# Nanobody swaps against a YhaV family toxin

The target is a YhaV family toxin of a type II toxin-antitoxin system, from a Microbacteriaceae bacterium.

Target sequence: MSSKDWFLLGHYEFLTQLEKYREANREVKQKIGADSIHTKQAQRLKALTLAVWTKIPSNPSNSEFRLGNALGKEHTHWFRDKFLQQYRVFFRYSTKSEIIAYGWVNDEESLRDYGSKTDAYLVFRKMLESGRVPNDWDELIAESKRLS

Starting nanobody, numbered sequentially along the chain: QVQLQESGGGLVQAGGSLRLSCAASERTFSKMGTGWFRQGPGKEREFAAAIANFPPLTYYADSVKGRFTISRDNDKNTVYLQMNSLKPDDTAVYYCAAIKDGFVGGMFQPEGYEYWGQGTQVTVSS

Modelled complex:
């Protein structure tokens, strides 16, 4: 139980955001070198990395990740981790297939409008409703690839 | 670069069995998605089976489901396609393909693969 290894997959929409986080960090590191570790860009990438590769895989069923009906009654199989107060990474998991699939994480654009917590849930709910991130497990996995 | 070599093809009577092997030159093959495609006379290359680089995700075309089994032996750096209850319609050149990075859905299409073997002929006589 405590030593279970998970296969970590990222949906296309999550991978797009991960690259945005990584690109932002590379830009500040290029500008100011080692001091970039203190920047917002470096800190959020560190926190996201910890959530995705360490915290969530250690126990994806932890009650702290539950959303209830925050994404609507049709989307109750989705979970999220909160980091640095304003950021949310959304995921699902299957114990049978031993897969954790990350659907999306918000960024600075969604944080600027009208309260970041509400915006992240509203944005992701609209992604699910439109099919940009599939709610169906098999469709979600088909649009995902292994995280590196 | 990854080099793939298929083996195990041949002539078999309808109802018989064959096991195809896809051996790779590089140990990174154990972390790659692998698929089998086939091309019959006058037909386009079509998906037959695939195995993801993580357990236990295997995929089969409807035409072979229940008869073919794909498996991987990482110690031998080889992917197998066990073909049972063979039919004349299974006659084709069978190609092994591999992809290092890609979406799971891309495993069902030839365009989703980076590396290809030379193919091995399977002929099923009636």

All structures and effects described here come from prediction, and none has been confirmed by experiment.

## Round 1

The starting nanobody is the first running best. What does L57V, in its CDR2 loop, do to predicted binding?

Result: Predicted binding is weaker, and the swap is dropped. L57 rests against target I99, whereas the variant cannot be placed reliably on the target. Valine is also hydrophobic but is a carbon shorter, so it may lack the reach for this contact.

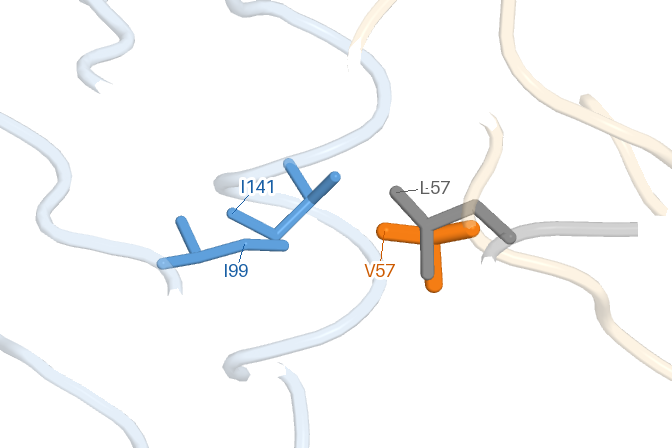
L57V near target I99 and I141, with the old side chain gray, the new one orange and target residues blue, as in all the close-ups. The close-ups each come from a single predicted structure, whose polar contacts are dashed; the discussion ignores those that don't recur across predictions.

## Round 2

How does G102V, in CDR3, compare with the running best?

Result: It comes out behind in the prediction and is not kept. G102 only grazes target S144 and K145, and with valine the binding arrangement becomes uncertain. Valine adds bulk and restricts the backbone, which this version of the loop may accommodate poorly, but the contacts do not establish a cause.

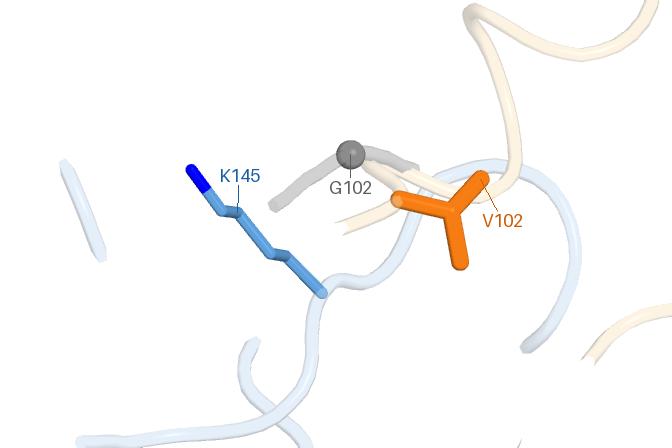
G102V beside target K145.

## Round 3

What follows from N53S/F54N/G102V/V104I, which changes both CDR2 and CDR3?

Result: The combination is inferior by the score, so the starting design stays. Before the swaps, N53 brushes target R146, F54 lies against target F7 and L9, and G102 makes only light contact. V104 sits against target I141 and A142 and forms a backbone hydrogen bond with target S144. The variant has no dependable placement, and the loss cannot be assigned to any one swap.

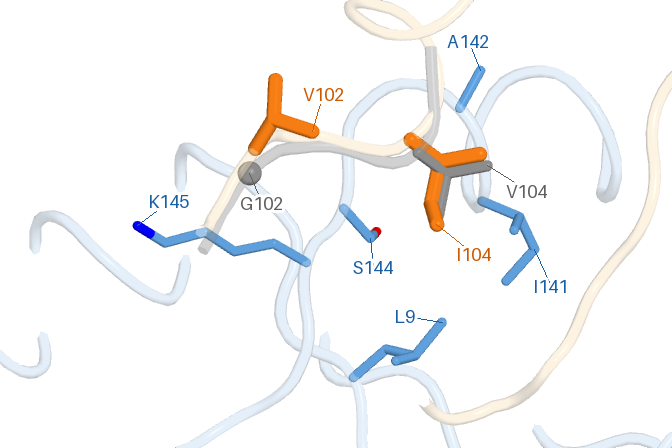
V104I and G102V with target L9, I141, A142, S144 and K145.

## Round 4

How does the nanobody fare with N53V in CDR2?

Result: The swap is expected to reduce affinity and is discarded. N53 makes only glancing contact with target R146, yet replacing it leaves the complex poorly defined. A small polar side chain may suit the neighborhood of this charged arginine better than a branched hydrocarbon does.

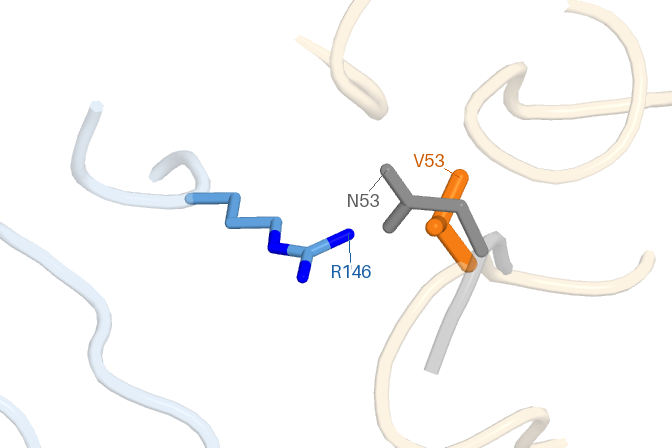
N53V near target R146, with the variant overlaid on the earlier design's pose.

## Round 5

What happens when the CDR3 swap V104I is made alone?

Result: Predicted binding is much stronger, and the variant becomes the running best. Like valine, I104 nestles against target I141 and A142 and forms a backbone hydrogen bond with target S144. The new contacts appear in CDR2, where P55 now meets target L9 and I99 and P56 meets target F7.

Isoleucine keeps valine's branching and adds one carbon. It plausibly fills this hydrophobic spot more fully and helps both loops settle. The same swap was part of round 3, which shows how a combination can conceal a useful change.

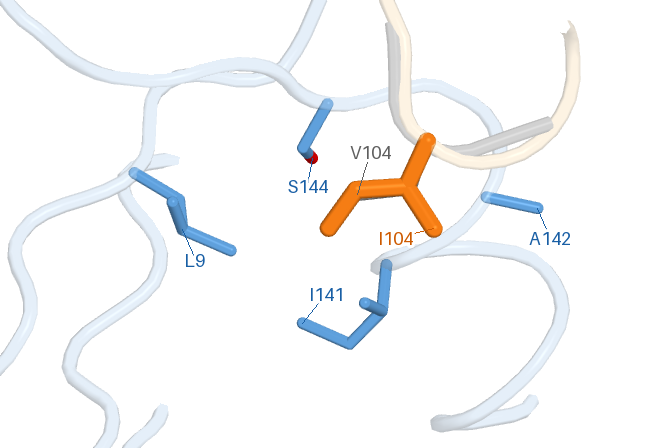
V104I among target L9, I141, A142 and S144.

## Round 6

What is the effect of D101G in CDR3?

Result: The variant falls far behind in the prediction and is set aside. D101 has just a faint contact with target R146, but with glycine no reliable complex emerges. That contact alone does not explain so large a loss. The swap removes a negative charge near target K145 and R146 and makes the backbone more flexible, and either change could contribute.

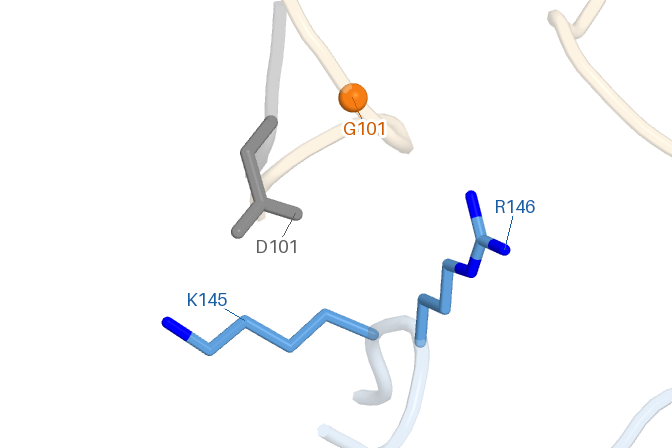
D101G near target K145 and R146, with the variant overlaid on the earlier design's pose.

## Round 7

How does F54H/P55W/P56L/I104V, spanning CDR2 and CDR3, compare with the running best?

Result: It is far inferior by the score and is not carried forward. In the running best, F54 contacts target F7, L9 and R146, P55 covers target F7, L9 and I99, and P56 leans on target F7. The variant's position on the target is unresolved. Going back to V104 undoes the helpful swap of round 5, and replacing both prolines may loosen CDR2, although the shares of the loss cannot be separated.

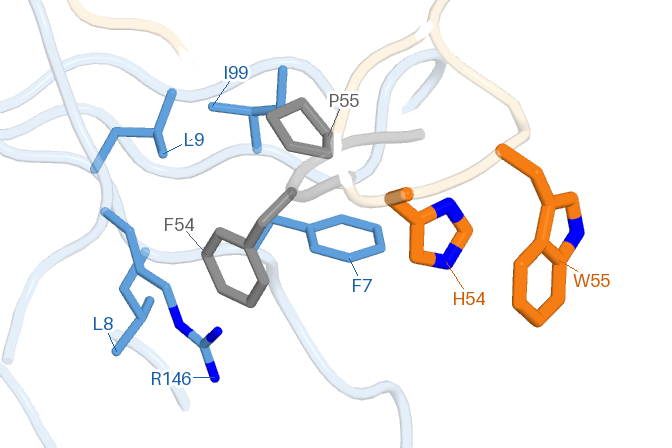
P55W and F54H near target F7, L8, L9, I99 and R146, with the variant overlaid on the earlier design's pose.

## Round 8

What does G105K, in CDR3, do to predicted binding?

Result: Predicted binding is improved, and K105 joins I104 in the running best. G105 offers only a backbone hydrogen bond to target A142. Lysine preserves that bond and lays its side chain against target A142 and E143. The added contact surface is a likely source of the gain. A positive charge may also suit the nearby glutamate, though no salt bridge is seen.

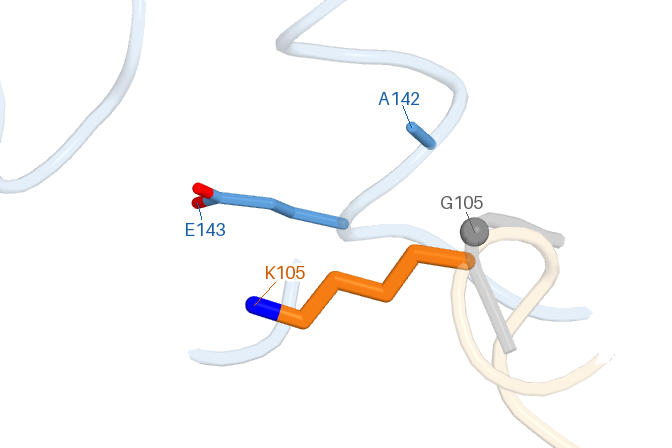
G105K beside target A142 and E143.

## Round 9

Where does the CDR2 swap P55Y leave the design?

Result: Predicted binding is reduced, so P55 stays. Proline fits against target F7, L9 and I99, while tyrosine retains only F7. Binder P56 also loses target F7, and binder K105 loses target E143. A new salt bridge between binder D101 and target K145 does not make up the difference. The compact, rigid proline ring seems to fit this hydrophobic patch better than a larger aromatic side chain.

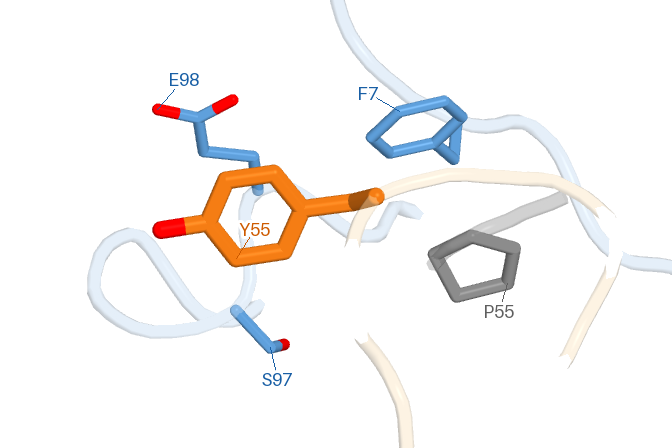
P55Y with target F7, S97 and E98, with the old binder overlaid on the new pose.

## Round 10

What does L57V do in CDR2 now that the running best carries I104 and K105?

Result: It is inferior by the score, and leucine is retained. Here L57 only skims target I99 and I141, and V57 makes no consistent contact with the target. Binder F54 picks up target L8 without rescuing the design. Valine has now lost in two backgrounds, which suggests that leucine's reach matters even when its contact is light.

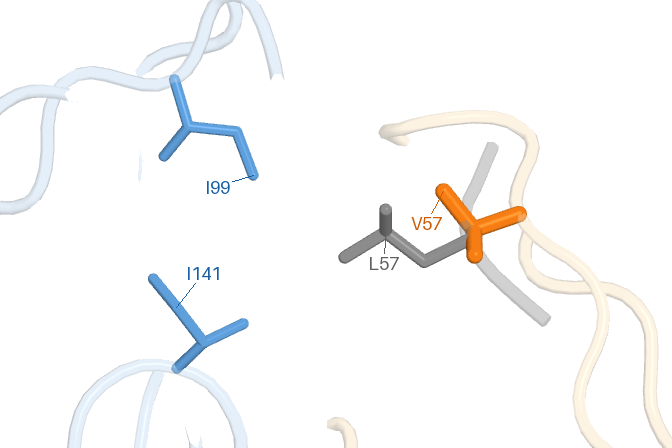
L57V near target I99 and I141.

## Round 11

How does F54G, which removes an aromatic side chain from CDR2, affect the prediction?

Result: The swap is expected to enhance affinity and enters the running best. F54 presses against target F7, L9 and R146, whereas G54 merely brushes F7 and R146. Binder P55 also loses target L9, and binder K105 loses target E143.

In exchange, binder N53 gains a backbone hydrogen bond to target R146, L57 settles against target I99, and D101 forms a salt bridge with target K145. Removing the ring, or gaining glycine's backbone freedom, may let the neighbors sit more favorably. A residue can touch the target extensively without being the best choice for its position.

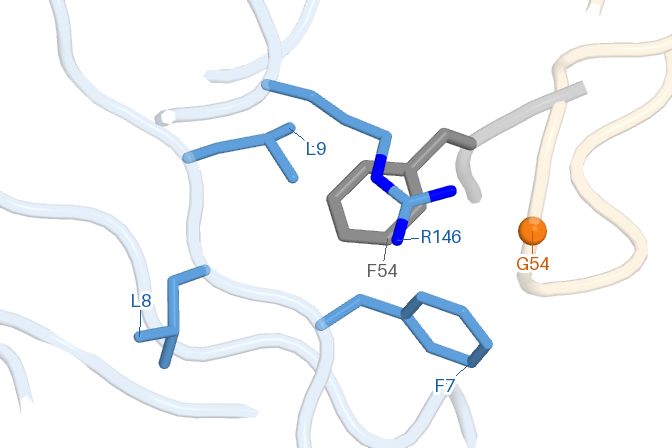
F54G with target F7, L8, L9 and R146.

## Round 12

What comes of N53S, in CDR2, as a single swap?

Result: Predicted binding is essentially unchanged, and the running best keeps N53. Serine maintains the backbone hydrogen bond to target R146 and adds another hydrogen bond to that residue. The extra bond brings no evident gain, perhaps because exposed polar groups bond about as well with water. Both small polar residues appear acceptable here.

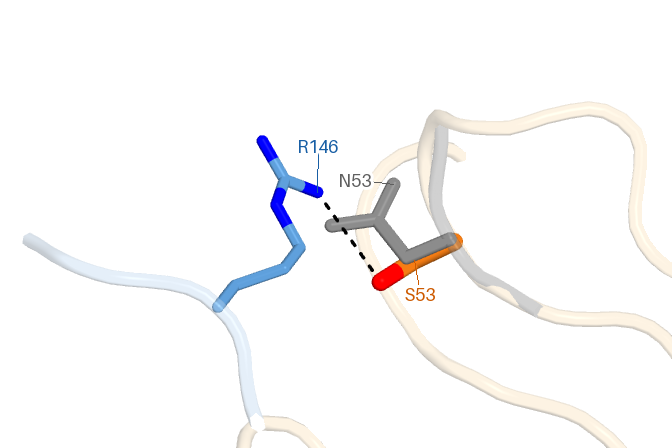
N53S beside target R146.

## Round 13

How does the design respond to F103R in CDR3?

Result: Predicted binding is much weaker, and the swap is rejected. F103 lies among target Y12, L15, E143, S144 and K145. Arginine keeps Y12, E143 and S144 but loses L15 and K145. Binder N53 also loses its backbone hydrogen bond to target R146, while binder K105 regains target E143.

The site probably favors a flat, nonpolar ring that can reach the target's leucine and lie along the hydrocarbon part of its lysine. Arginine brings a charge that is costly to bury, even with a glutamate nearby.

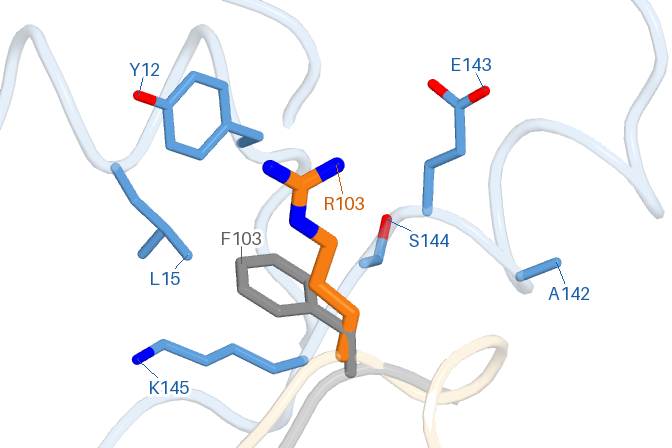
F103R among target Y12, L15, A142, E143, S144 and K145.

## Round 14

What is the effect of G33N/A52P/N53S/G102V, which spans all three CDRs?

Result: The combination comes out ahead in the prediction, and all four swaps enter the running best. Positions 33 and 52 have no consistent target contact before or after. S53 only grazes target R146, without the backbone hydrogen bond that N53 made, and V102 brushes target S144 and K145 just as glycine did. Elsewhere, binder D101 now rests against target K145, and binder K105 against target E143.

The swaps may help by shaping the loops, but the contacts do not single one out. N53S alone was neutral and G102V alone was unfavorable in the starting design, so a swap's value seems to depend on its surroundings.

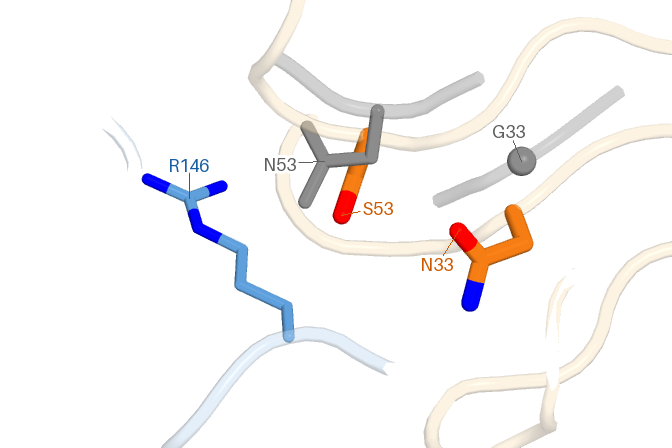
N53S and G33N, with target R146.

## Round 15

How does S53V/Y59D/I104P/K105N, in CDR2 and CDR3, fare against the running best?

Result: The set is expected to reduce affinity sharply and is dropped. Beforehand, S53 and Y59 lightly touch target R146 and I141, respectively, while I104 and K105 form backbone hydrogen bonds with target S144 and A142. Afterward, the prediction finds no trustworthy placement. Proline lacks a backbone amide hydrogen and could disrupt the pairing at 104, and valine at 53 was unfavorable earlier. Neither is isolated as the cause here.

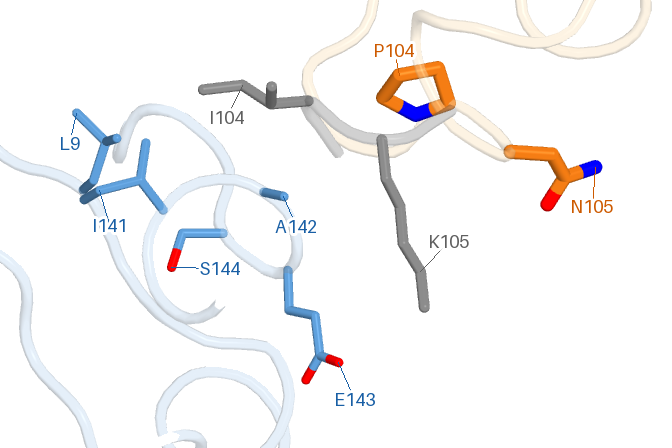
I104P and K105N near target L9, I141, A142, E143 and S144, with the variant overlaid on the earlier design's pose.

## Round 16

What does the CDR3 swap D101V do to the running best?

Result: Predicted binding is weaker, so D101 remains. Aspartate both lies against target K145 and forms a salt bridge with it. Valine preserves the contact but cannot pair with the charge, and binder P56 loses target F7 as well. Together with the loss from glycine in round 6, this suggests that the negative charge is useful beside the target's basic residues.

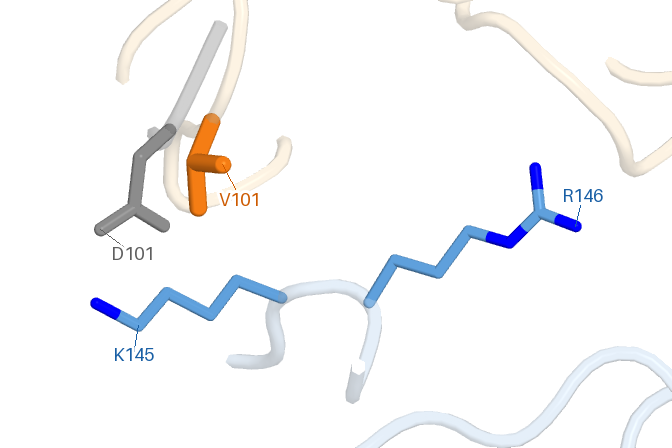
D101V beside target K145 and R146.

## Round 17

What follows from S53W/P56W/V102Q/K105V, across CDR2 and CDR3?

Result: The variant is far inferior by the score and is discarded. In the running best, P56 sits against target F7 and S97, K105 lies along target A142 and E143, and S53 and V102 make only marginal contacts. The variant cannot be positioned with confidence. Two tryptophans may crowd CDR2, and valine may cover less of the target than K105 does, but these remain untested explanations.

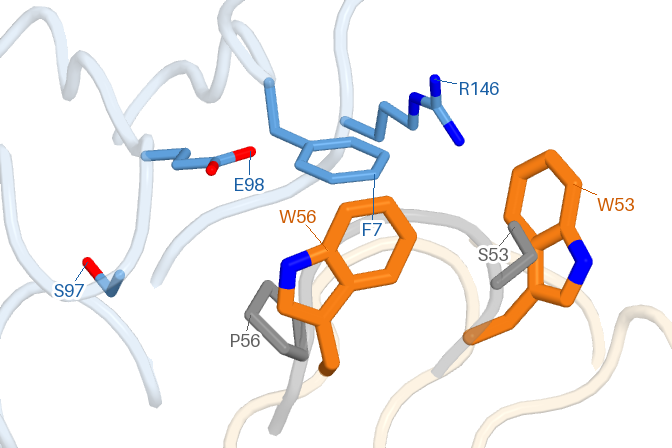
P56W and S53W near target F7, S97, E98 and R146.

## Round 18

How does G54D/P56D/Y59W/V102T, also in CDR2 and CDR3, compare with the running best?

Result: Predicted binding is greatly reduced, and the running best stands. The swaps replace P56, which contacts target F7 and S97, along with G54, Y59 and V102, which touch the target only lightly. No well-defined complex results. Two aspartates near the nonpolar ring of target F7 could be unfavorable, although the other swaps may share responsibility.

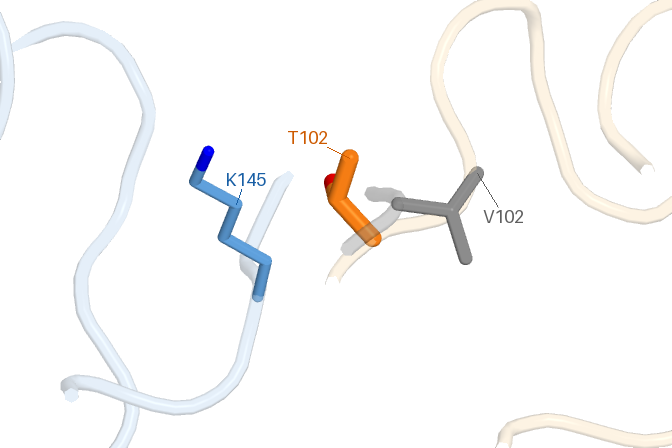
V102T near target K145, with the variant overlaid on the earlier design's pose.

## The overall best design

The design from round 14 is the best overall. It carries G33N/A52P/N53S/F54G/G102V/V104I/G105K, its interface is modelled with confidence, and its predicted binding is much stronger than that of the starting nanobody.

Final sequence: QVQLQESGGGLVQAGGSLRLSCAASERTFSKMNTGWFRQGPGKEREFAAAIPSGPPLTYYADSVKGRFTISRDNDKNTVYLQMNSLKPDDTAVYYCAAIKDVFIKGMFQPEGYEYWGQGTQVTVSS

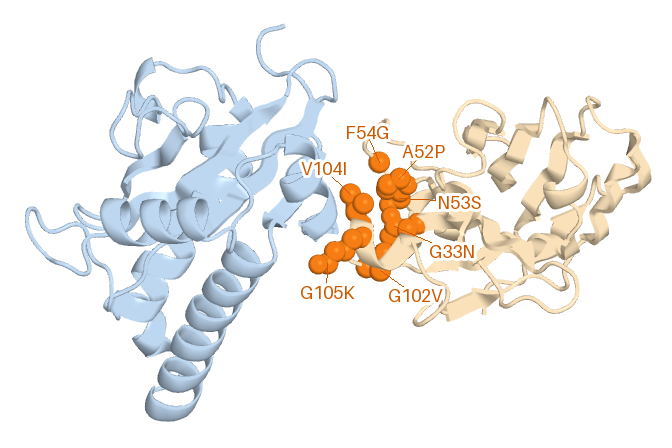
The whole final complex, with the target pale blue, the binder pale orange and side chains that differ from the start shown as orange spheres.

## What this target wants from a binder

The predictions favor a CDR3 that runs along target residues 141 to 145, with backbone hydrogen bonds from binder 104 to target S144 and from binder 105 to target A142. Isoleucine at 104 fits against target I141 and A142, and phenylalanine at 103 supplies a nonpolar ring beside target Y12 and L15. Aspartate at 101 pairs with target K145, while lysine at 105 extends along target A142 and E143.

In CDR2, the predictions favor compact hydrophobic contacts, with P55 against target F7 and I99, P56 against target F7 and S97, and L57 reaching target I99. Glycine is preferred to phenylalanine at 54, and either asparagine or serine suits 53. Positions 33 and 52 and valine at 102 are supported only as part of a combination.

Single swaps argue against arginine at 103, loss of the acid at 101, tyrosine at 55 and valine at 53, 57 or 104. Proline at 104 and bulky or acidic replacements at 56 also look unpromising, though that evidence comes only from combined swaps.